# Edits to a minibinder designed against ZapA

Target, cell division protein ZapA: MPQVEITIGGRNFEVACQEGEEQYLTSAARLLDAEAAHLSAQIGRMPESRMLLMAGLMLADRTAGLEDQLRESELELNGLRAQIEEAANRPAQRIEVPVIPQEVHDSMAEIAARAEALADQVDAQA

Starting binder, 65 residues: SDFEELKEIVENLPEEDKKEARRLLRNIDFKELRKVIRELAKKNGIKVSPESVREFFMPLAYILL

Folding the sequences together gives this model.
């Protein structure tokens, strides 16, 4: 079983891994080391166990934040998909105008103006 | 802002608030911890952003753990 040396927070660790998995282990170590480097820049040197704990907590926090961002994006995407699907399924229908009460039958100038103003021209442009 | 300013803010928290923040840290309750951090930032005139929330996380963990 091969041994891989990793560096986290300026400290070396030797870790056993399966042959062919060295790259995955090294890549994971780099993520943790990036958090450790951030800690060192802000706080300075600290005991190994505390450095590892804090680096791990910072990485966990970053991961949780990314998961929240992904969830937000998925909700937004699903909302947009629903809007697109609704529009695609909507028949090309005109807004039906209510039947004119008989009281206004002889005064149809309003209906003529309303027919001119109706969005038939707007619908034709769509 | 910088680590030393945020550290002082955390050190001056009431003990009840420190106890709650410590509990959230030990339980890995980052959602509630971020709420606490956002309130602290607002109280102290610090702009609330993902960066400032992460900057507050370090002194909280450093002092309380």

The site was a helical surface of ZapA, where nonpolar Leu39, Ile43, Met54, Leu57, Met58 and Ala60 lay among charged Glu35, Asp61, Arg62 and Asp68. The starting binder faced it with Phe3 (helix 1), Phe30 and Arg34 (helix 3), and Arg54, Phe57, Met58 and Tyr62 (helix 4). All structures and binding effects were computed, not measured. Each variant was made from, and compared with, the best design so far, called the working design.

## p.Phe30Leu, p.Arg54Ile and p.Leu65Ile

In this variant, the predicted interaction with ZapA was greatly weakened. No reliable complex was modelled. Binder Phe30 had rested on ZapA Ala60 and Asp61, while terminal Leu65 had only grazed the target. Binder Arg54 had formed salt bridges with ZapA Glu35 and Asp61, which isoleucine cannot do, although no edit could be blamed individually.

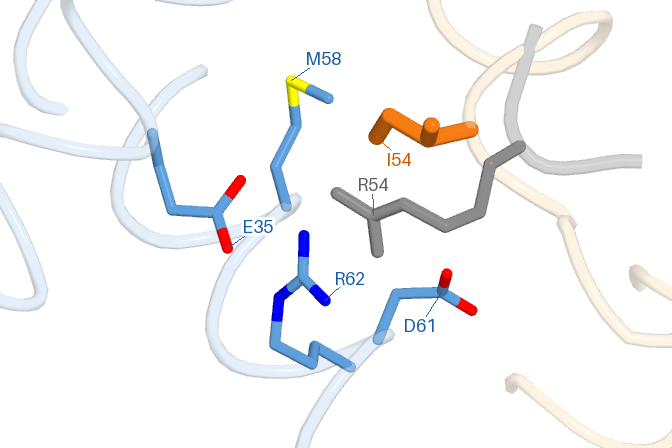
p.Arg54Ile overlaid on the earlier pose near ZapA Glu35, Met58, Asp61 and Arg62, with the old side chain gray, the new one orange and target residues blue. Dashes in these pictures mark polar contacts in a single prediction; some don't hold up in repeat predictions, and the text doesn't count them.

## p.Arg34His

For p.Arg34His, the computed binding verdict was favorable, and it became the working design. Arginine had formed salt bridges with ZapA Asp61 and Asp68 and a hydrogen bond to the Asp61 backbone; histidine simply hydrogen-bonded to Asp61. Binder Phe3 gained packing on ZapA Gln42, and binder Met58 on ZapA Ile43. The shorter side chain may have let the binder seat better, outweighing the lost charge pairs.

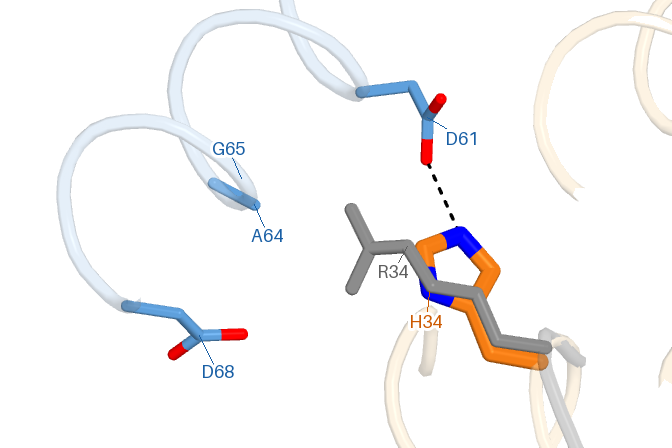
p.Arg34His beside ZapA Asp61, Ala64, Gly65 and Asp68.

## p.Asp29Glu, p.Glu51Arg and p.Phe57Ile

The complex bearing these edits was predicted to be much looser than with the working design. Binder Ile57 kept the phenylalanine's packing on ZapA Met58 and Asp61 but no longer reached ZapA Leu57. Binder positions 29 (loop) and 51 (helix 4) had no stable target contact before or after, so the contacts did little to explain so large a loss.

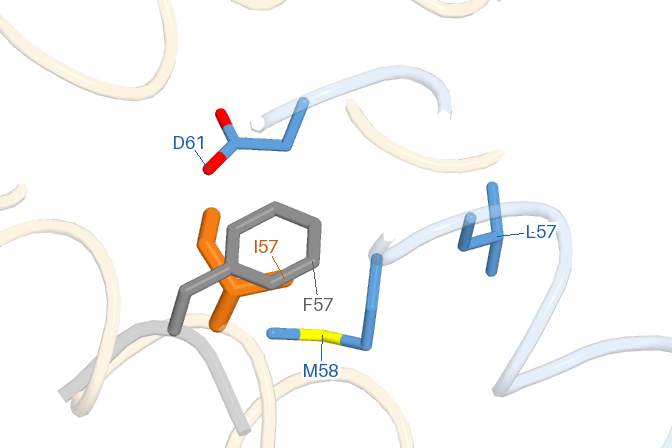
p.Phe57Ile beside ZapA Leu57, Met58 and Asp61.

## p.Pro50Lys

With p.Pro50Lys, predicted binding deteriorated sharply. Binder Pro50 had made no lasting target contact, and lysine only brushed ZapA Gln69. Proline suits the first turn of a helix, so its removal may have unsettled the start of helix 4.

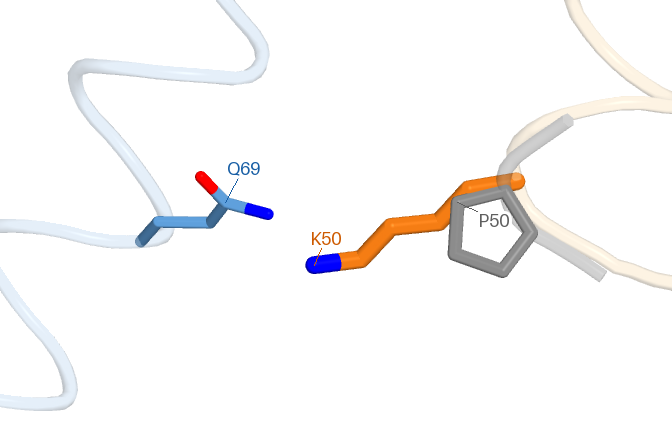
p.Pro50Lys near ZapA Gln69.

## p.Phe30His, p.Met58Arg and p.Leu65Glu

In this variant, the modelled interaction was severely weakened, with no dependable pose. Binder Met58 had nestled among ZapA His38, Leu39, Gln42, Ile43 and Met58, where a charge would plausibly be costly to bury. The same variant made binder Phe30 polar and charged position 65, whose backbone had hydrogen-bonded to ZapA Arg50, leaving the cause unresolved.

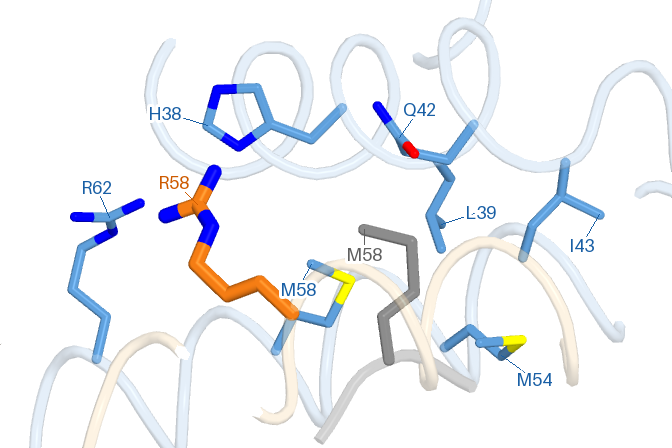
p.Met58Arg overlaid on the earlier pose among ZapA His38, Leu39, Gln42, Ile43 and Met58.

## p.Arg54Tyr, p.Phe57Tyr and p.Leu65Phe

The computed verdict on these edits was strongly unfavorable. The binder could not be placed with confidence. Tyrosine could not reproduce the salt bridges of binder Arg54, and at position 57 it added a hydroxyl to a ring that had lain against ZapA Leu57, Met58 and Asp61. Either change, or the bulkier terminus, might have contributed.

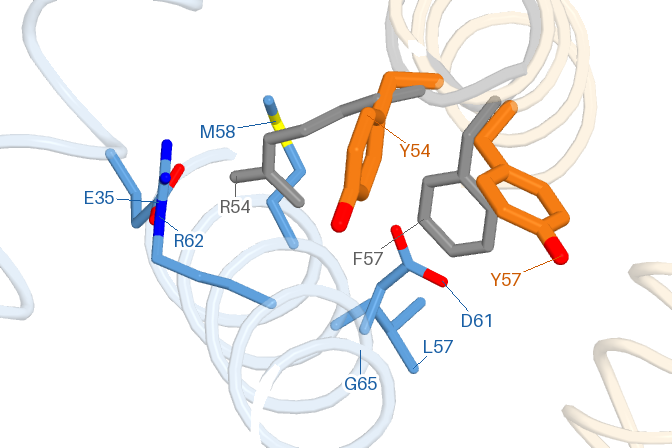
p.Arg54Tyr and p.Phe57Tyr overlaid on the earlier pose near ZapA Glu35, Leu57, Met58 and Asp61.

## p.Glu8Lys, p.Ala41Leu and p.Phe57Ile

The complex with these edits was predicted to be tighter, and all three were carried forward. Binder Ile57 again packed on ZapA Met58 and Asp61, and binder Arg54 gained packing on that methionine, while the extra packing gained with p.Arg34His disappeared. Lys8 (helix 1) and Leu41 (helix 3) made no regular target contact and may have acted through the binder's fold. Since p.Phe57Ile had also appeared in a much poorer variant, the accompanying edits evidently mattered.

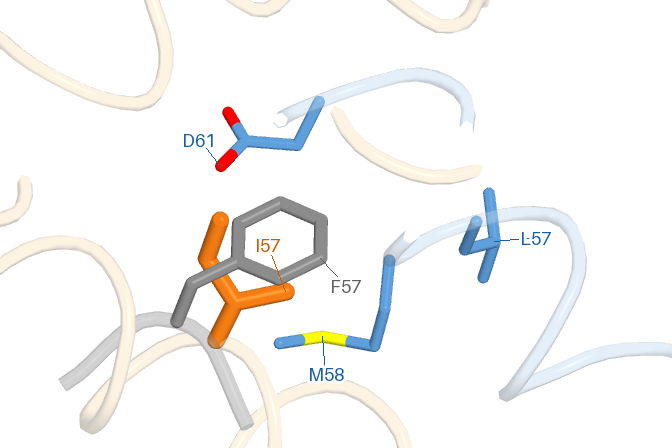
p.Phe57Ile against ZapA Leu57, Met58 and Asp61.

## p.Arg26Glu, p.His34Arg and p.Ile63Val

With these edits, predicted binding declined. Binder positions 26 (helix 2) and 63 (helix 4) stayed out of the interface. Arg34 exchanged the histidine's hydrogen bond for salt bridges with ZapA Asp61 and Asp68. The result agreed with the earlier preference for histidine, without isolating it.

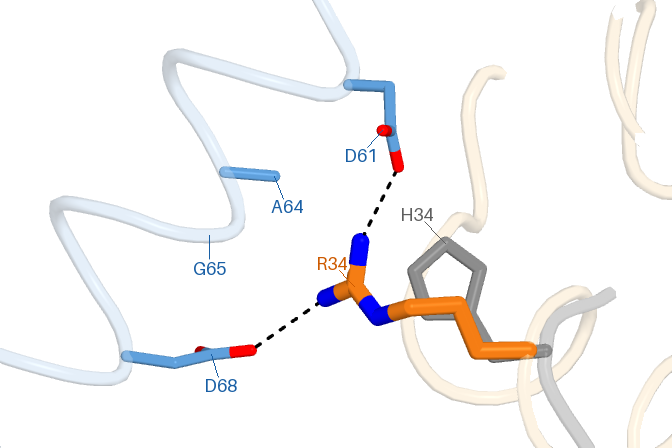
p.His34Arg beside ZapA Asp61, Ala64, Gly65 and Asp68.

## p.Phe3Ala, p.Phe30Ile and p.Glu55Gln

In this variant, the predicted interaction was much weakened. Binder Ala3 lost contact with ZapA Ile43, and Gln55 lost the hydrogen bond that binder Glu55 had made to ZapA His38. Ile30 still met ZapA Ala60 and Asp61, but binder Arg54 let go of ZapA Glu35 and Met58. New packing by binder Leu25 and Ile28 on ZapA Leu57 suggested a shifted, less favorable seating.

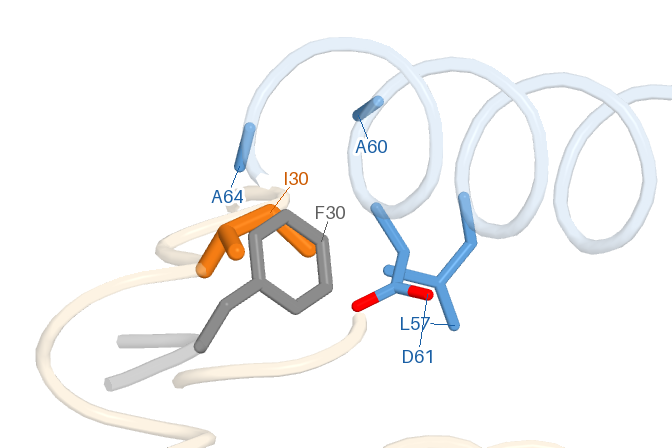
p.Phe30Ile beside ZapA Leu57, Ala60, Asp61 and Ala64.

## p.Phe30Tyr

For p.Phe30Tyr, the computed verdict was strongly unfavorable. The ring still packed on ZapA Ala60 and Asp61, and the tyrosine added a hydrogen bond to the ZapA Leu57 backbone. A helical backbone already has hydrogen-bond partners, so the new bond may not have repaid the cost of burying a hydroxyl.

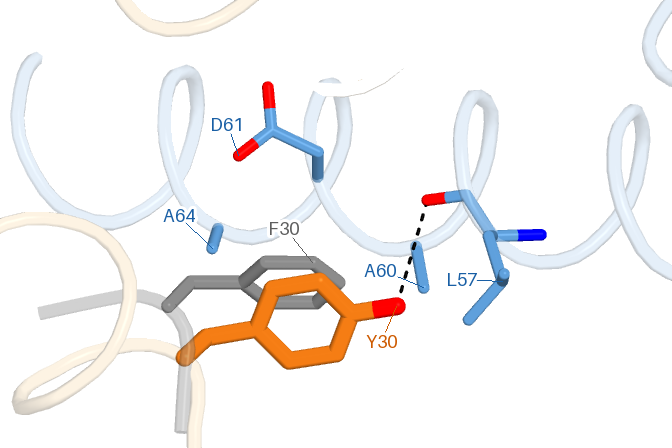
p.Phe30Tyr beside ZapA Leu57, Ala60, Asp61 and Ala64.

## p.Phe30Leu, p.Glu55Asp and p.Ala61Ser

This complex was predicted to be looser than with the working design. Binder Leu30 reached ZapA Ala60 but no longer Asp61, and the shorter Asp55 lost the hydrogen bond to ZapA His38. Binder Ser61 (helix 4) packed on ZapA Met54, which alanine had only skimmed, and binder Ile57 reached ZapA Leu57, but these gains apparently did not compensate.

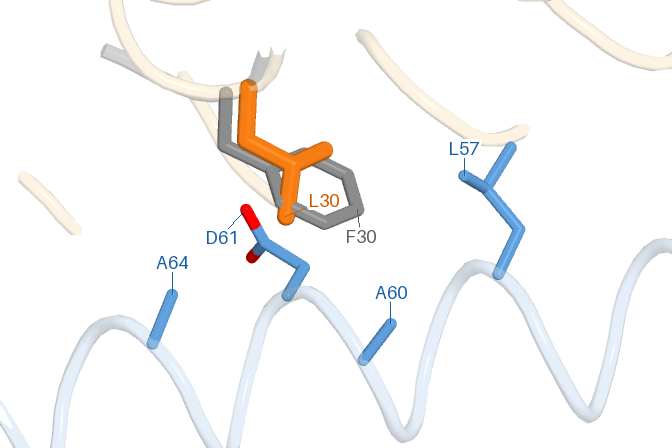
p.Phe30Leu beside ZapA Leu57, Ala60, Asp61 and Ala64.

## p.Phe30Ile, p.Glu55Leu and p.Ile57Val

With these edits, predicted binding fell steeply. Binder Leu55 lost the link to ZapA His38, and the smaller Val57 retained only ZapA Met58. As in the previous Ile30 variant, position 30 kept its partners while binder Arg54 released ZapA Glu35 and Met58. Scattered new packing, including binder Leu25 on ZapA Leu57, again suggested a shifted pose.

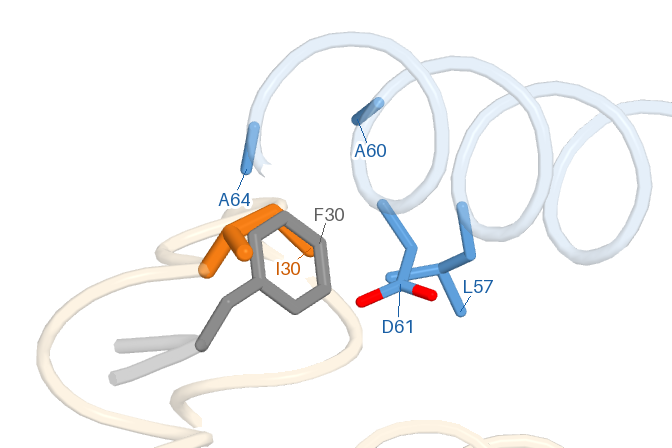
p.Phe30Ile against ZapA Leu57, Ala60, Asp61 and Ala64.

## p.Phe30Lys, p.Glu55His and p.Ile57His

In this variant, the computed interaction was greatly weakened, and no credible pose emerged. Binder Phe30 and Ile57, both previously packed against ZapA Asp61 and its nonpolar neighbors, became charged or polar, and the glutamate that had bonded to ZapA His38 was gone. Losing so much nonpolar surface was a plausible cause.

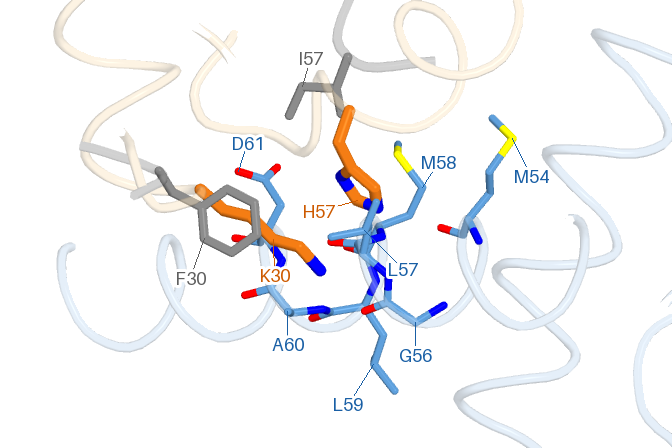
p.Phe30Lys and p.Ile57His overlaid on the earlier pose near ZapA Leu57, Met58, Ala60 and Asp61.

## p.Glu4Lys, p.Arg54Lys and p.Glu55Ile

The predicted verdict on this combination was unfavorable. Binder Lys54 kept the positive charge but only grazed ZapA Met58 and Asp61, losing the salt bridges and the backbone hydrogen bond. Arginine's longer reach and branched tip probably suited this spot better. Binder Ile55 also gave up ZapA His38, while position 4 stayed clear of the target.

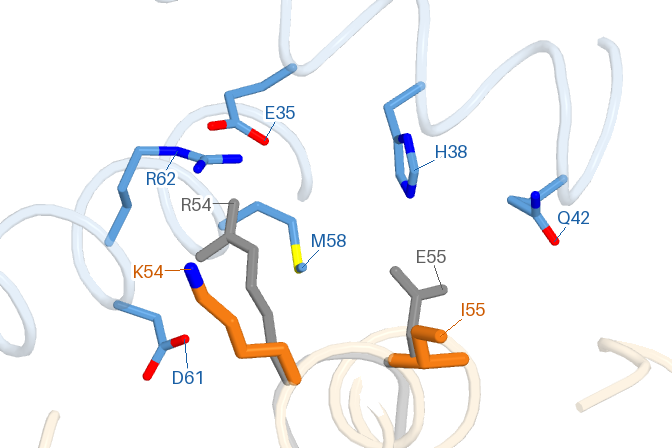
p.Arg54Lys and p.Glu55Ile near ZapA Glu35, His38, Met58 and Asp61.

## p.Phe30Val, p.Ile57Val and p.Tyr62Arg

This complex was expected to be far looser, and its geometry was uncertain. The valines shrank two of the binder's packing side chains. Binder Tyr62 had lain on ZapA Ile43 and Met54, with a backbone hydrogen bond to ZapA Arg50, so arginine may have brought charge onto nonpolar surface and near a like charge.

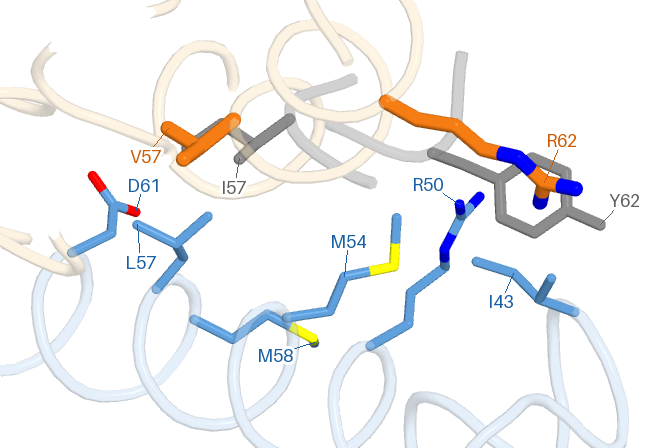
p.Tyr62Arg and p.Ile57Val overlaid on the earlier pose near ZapA Ile43, Arg50, Met54 and Met58.

## p.Ile28Met, p.His34Arg and p.Glu55Ile

With these edits, predicted binding deteriorated. Binder Met28, in the loop before helix 3, packed on ZapA Leu57, which isoleucine had only brushed. Both Ile55 and Met58 of the binder lost ZapA His38. The restored salt bridges from Arg34 to ZapA Asp61 and Asp68 once more accompanied a poorer result.

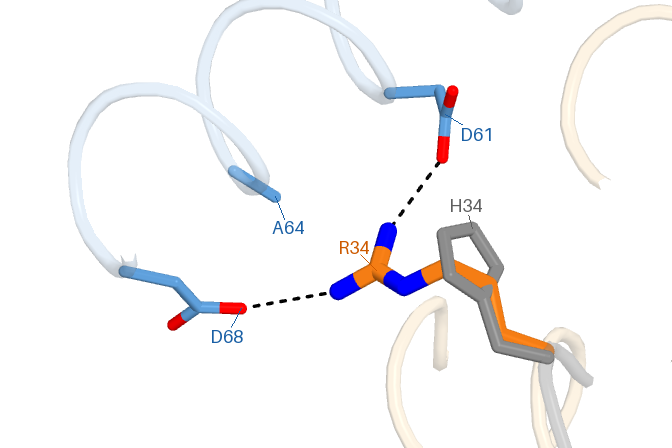
p.His34Arg beside ZapA Asp61, Ala64 and Asp68.

## p.Lys43Glu, p.Glu55Ile and p.Ile57Gln

In this variant, the modelled interaction was much weakened. Binder Gln57 traded packing on ZapA Met58 and Asp61 for a hydrogen bond to Asp61, and binder Arg54 lost its salt bridge there, perhaps through competition. Binder positions 55 and 58 again lost ZapA His38, while position 43 (helix 3) remained outside the interface.

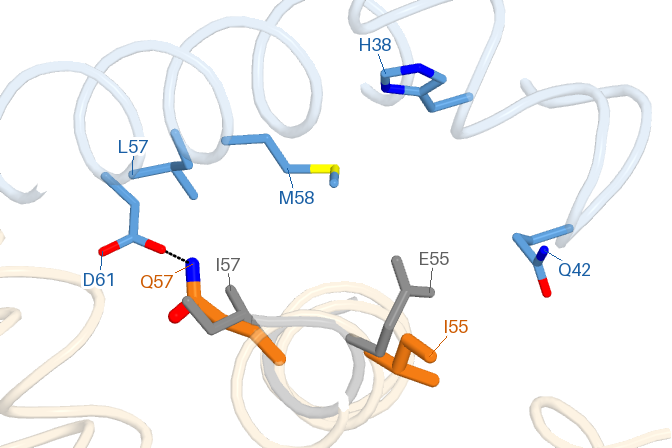
p.Ile57Gln and p.Glu55Ile near ZapA His38, Gln42, Met58 and Asp61.

## p.Ile28Met, p.Glu55Ile and p.Pro59Ala

The computed verdict on these edits was favorable, and they entered the working design. Binder Ile55 now packed on ZapA Gln42 in place of the His38 hydrogen bond, while Met28 only skimmed ZapA Ala60. Binder Phe3 regained ZapA Gln42, and Phe30 reached ZapA Ala64. Ala59 had no stable target contact, but removing a proline from within helix 4 may have let it settle differently. The other two edits had fared worse alongside p.His34Arg, so no edit could take sole credit.

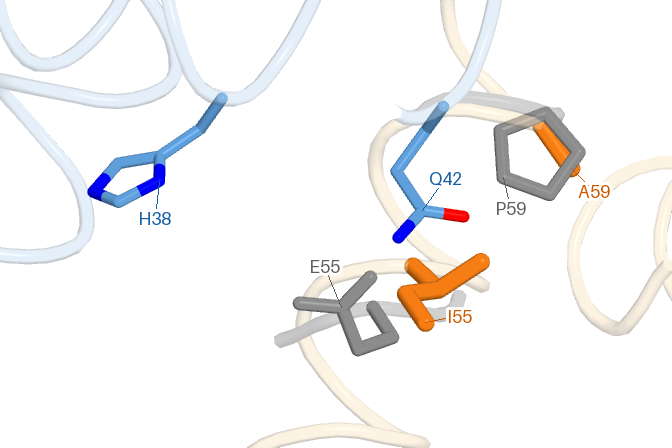
p.Glu55Ile and p.Pro59Ala near ZapA His38 and Gln42.

## p.Phe30His

The complex bearing p.Phe30His was predicted to be looser, and the edit was not kept. Phenylalanine had covered ZapA Leu57, Ala60, Asp61 and Ala64. Histidine hydrogen-bonded to Asp61 and packed on Ala64 and Gly65, leaving Leu57 and Ala60, while binder Met28 gained ZapA Asp61. The smaller, polar ring apparently covered this patch less well.

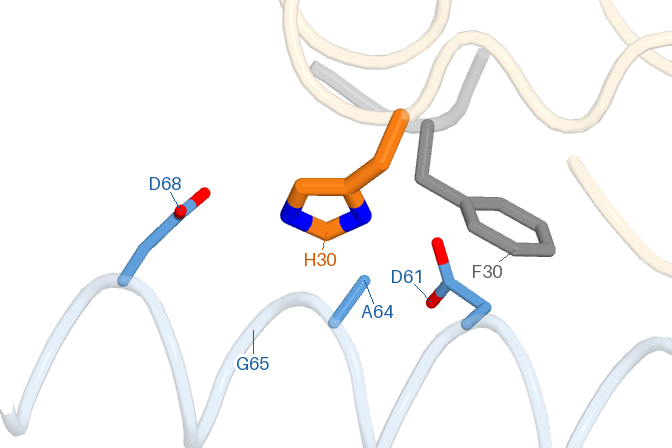
p.Phe30His near ZapA Asp61, Ala64, Gly65 and Asp68, with the old binder overlaid on the new pose.

## The resulting design

The best design carried p.Glu8Lys, p.Ile28Met, p.Arg34His, p.Ala41Leu, p.Glu55Ile, p.Phe57Ile and p.Pro59Ala. It was predicted to bind far better than the starting binder, with a confidently modelled interface.

Final binder: SDFEELKKIVENLPEEDKKEARRLLRNMDFKELHKVIRELLKKNGIKVSPESVRIFIMALAYILL

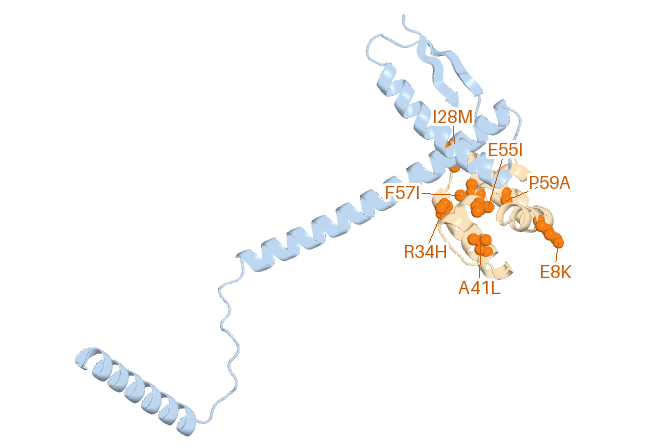
The final complex, with ZapA pale blue, the binder pale orange and side chains differing from the start as orange spheres.

## What ZapA asked of a binder

The predictions favored phenylalanine at binder position 30, over ZapA Leu57, Ala60, Asp61 and Ala64; every variant replacing it fared worse. Around ZapA Asp61, they favored histidine over arginine at binder position 34, and arginine at 54, which also reached ZapA Glu35.

The remaining interface rested on nonpolar or aromatic side chains, supported only by combined edits. Binder Ile57 and Met58 covered ZapA Met58, with the methionine also meeting His38, Leu39 and Gln42. Binder Phe3 and Tyr62 covered ZapA Ile43, and Ile55 met ZapA Gln42 in the Ala59 background. The backbone of binder Ala61 and Tyr62 hydrogen-bonded to ZapA Arg50.

The predictions argued against replacing binder Pro50, shrinking position 57 to valine, or putting more polar side chains at positions 30, 57, 58 and 62. Added hydrogen bonds and salt bridges were no guarantee of better predicted binding, and appeared to be a poor exchange for close nonpolar packing.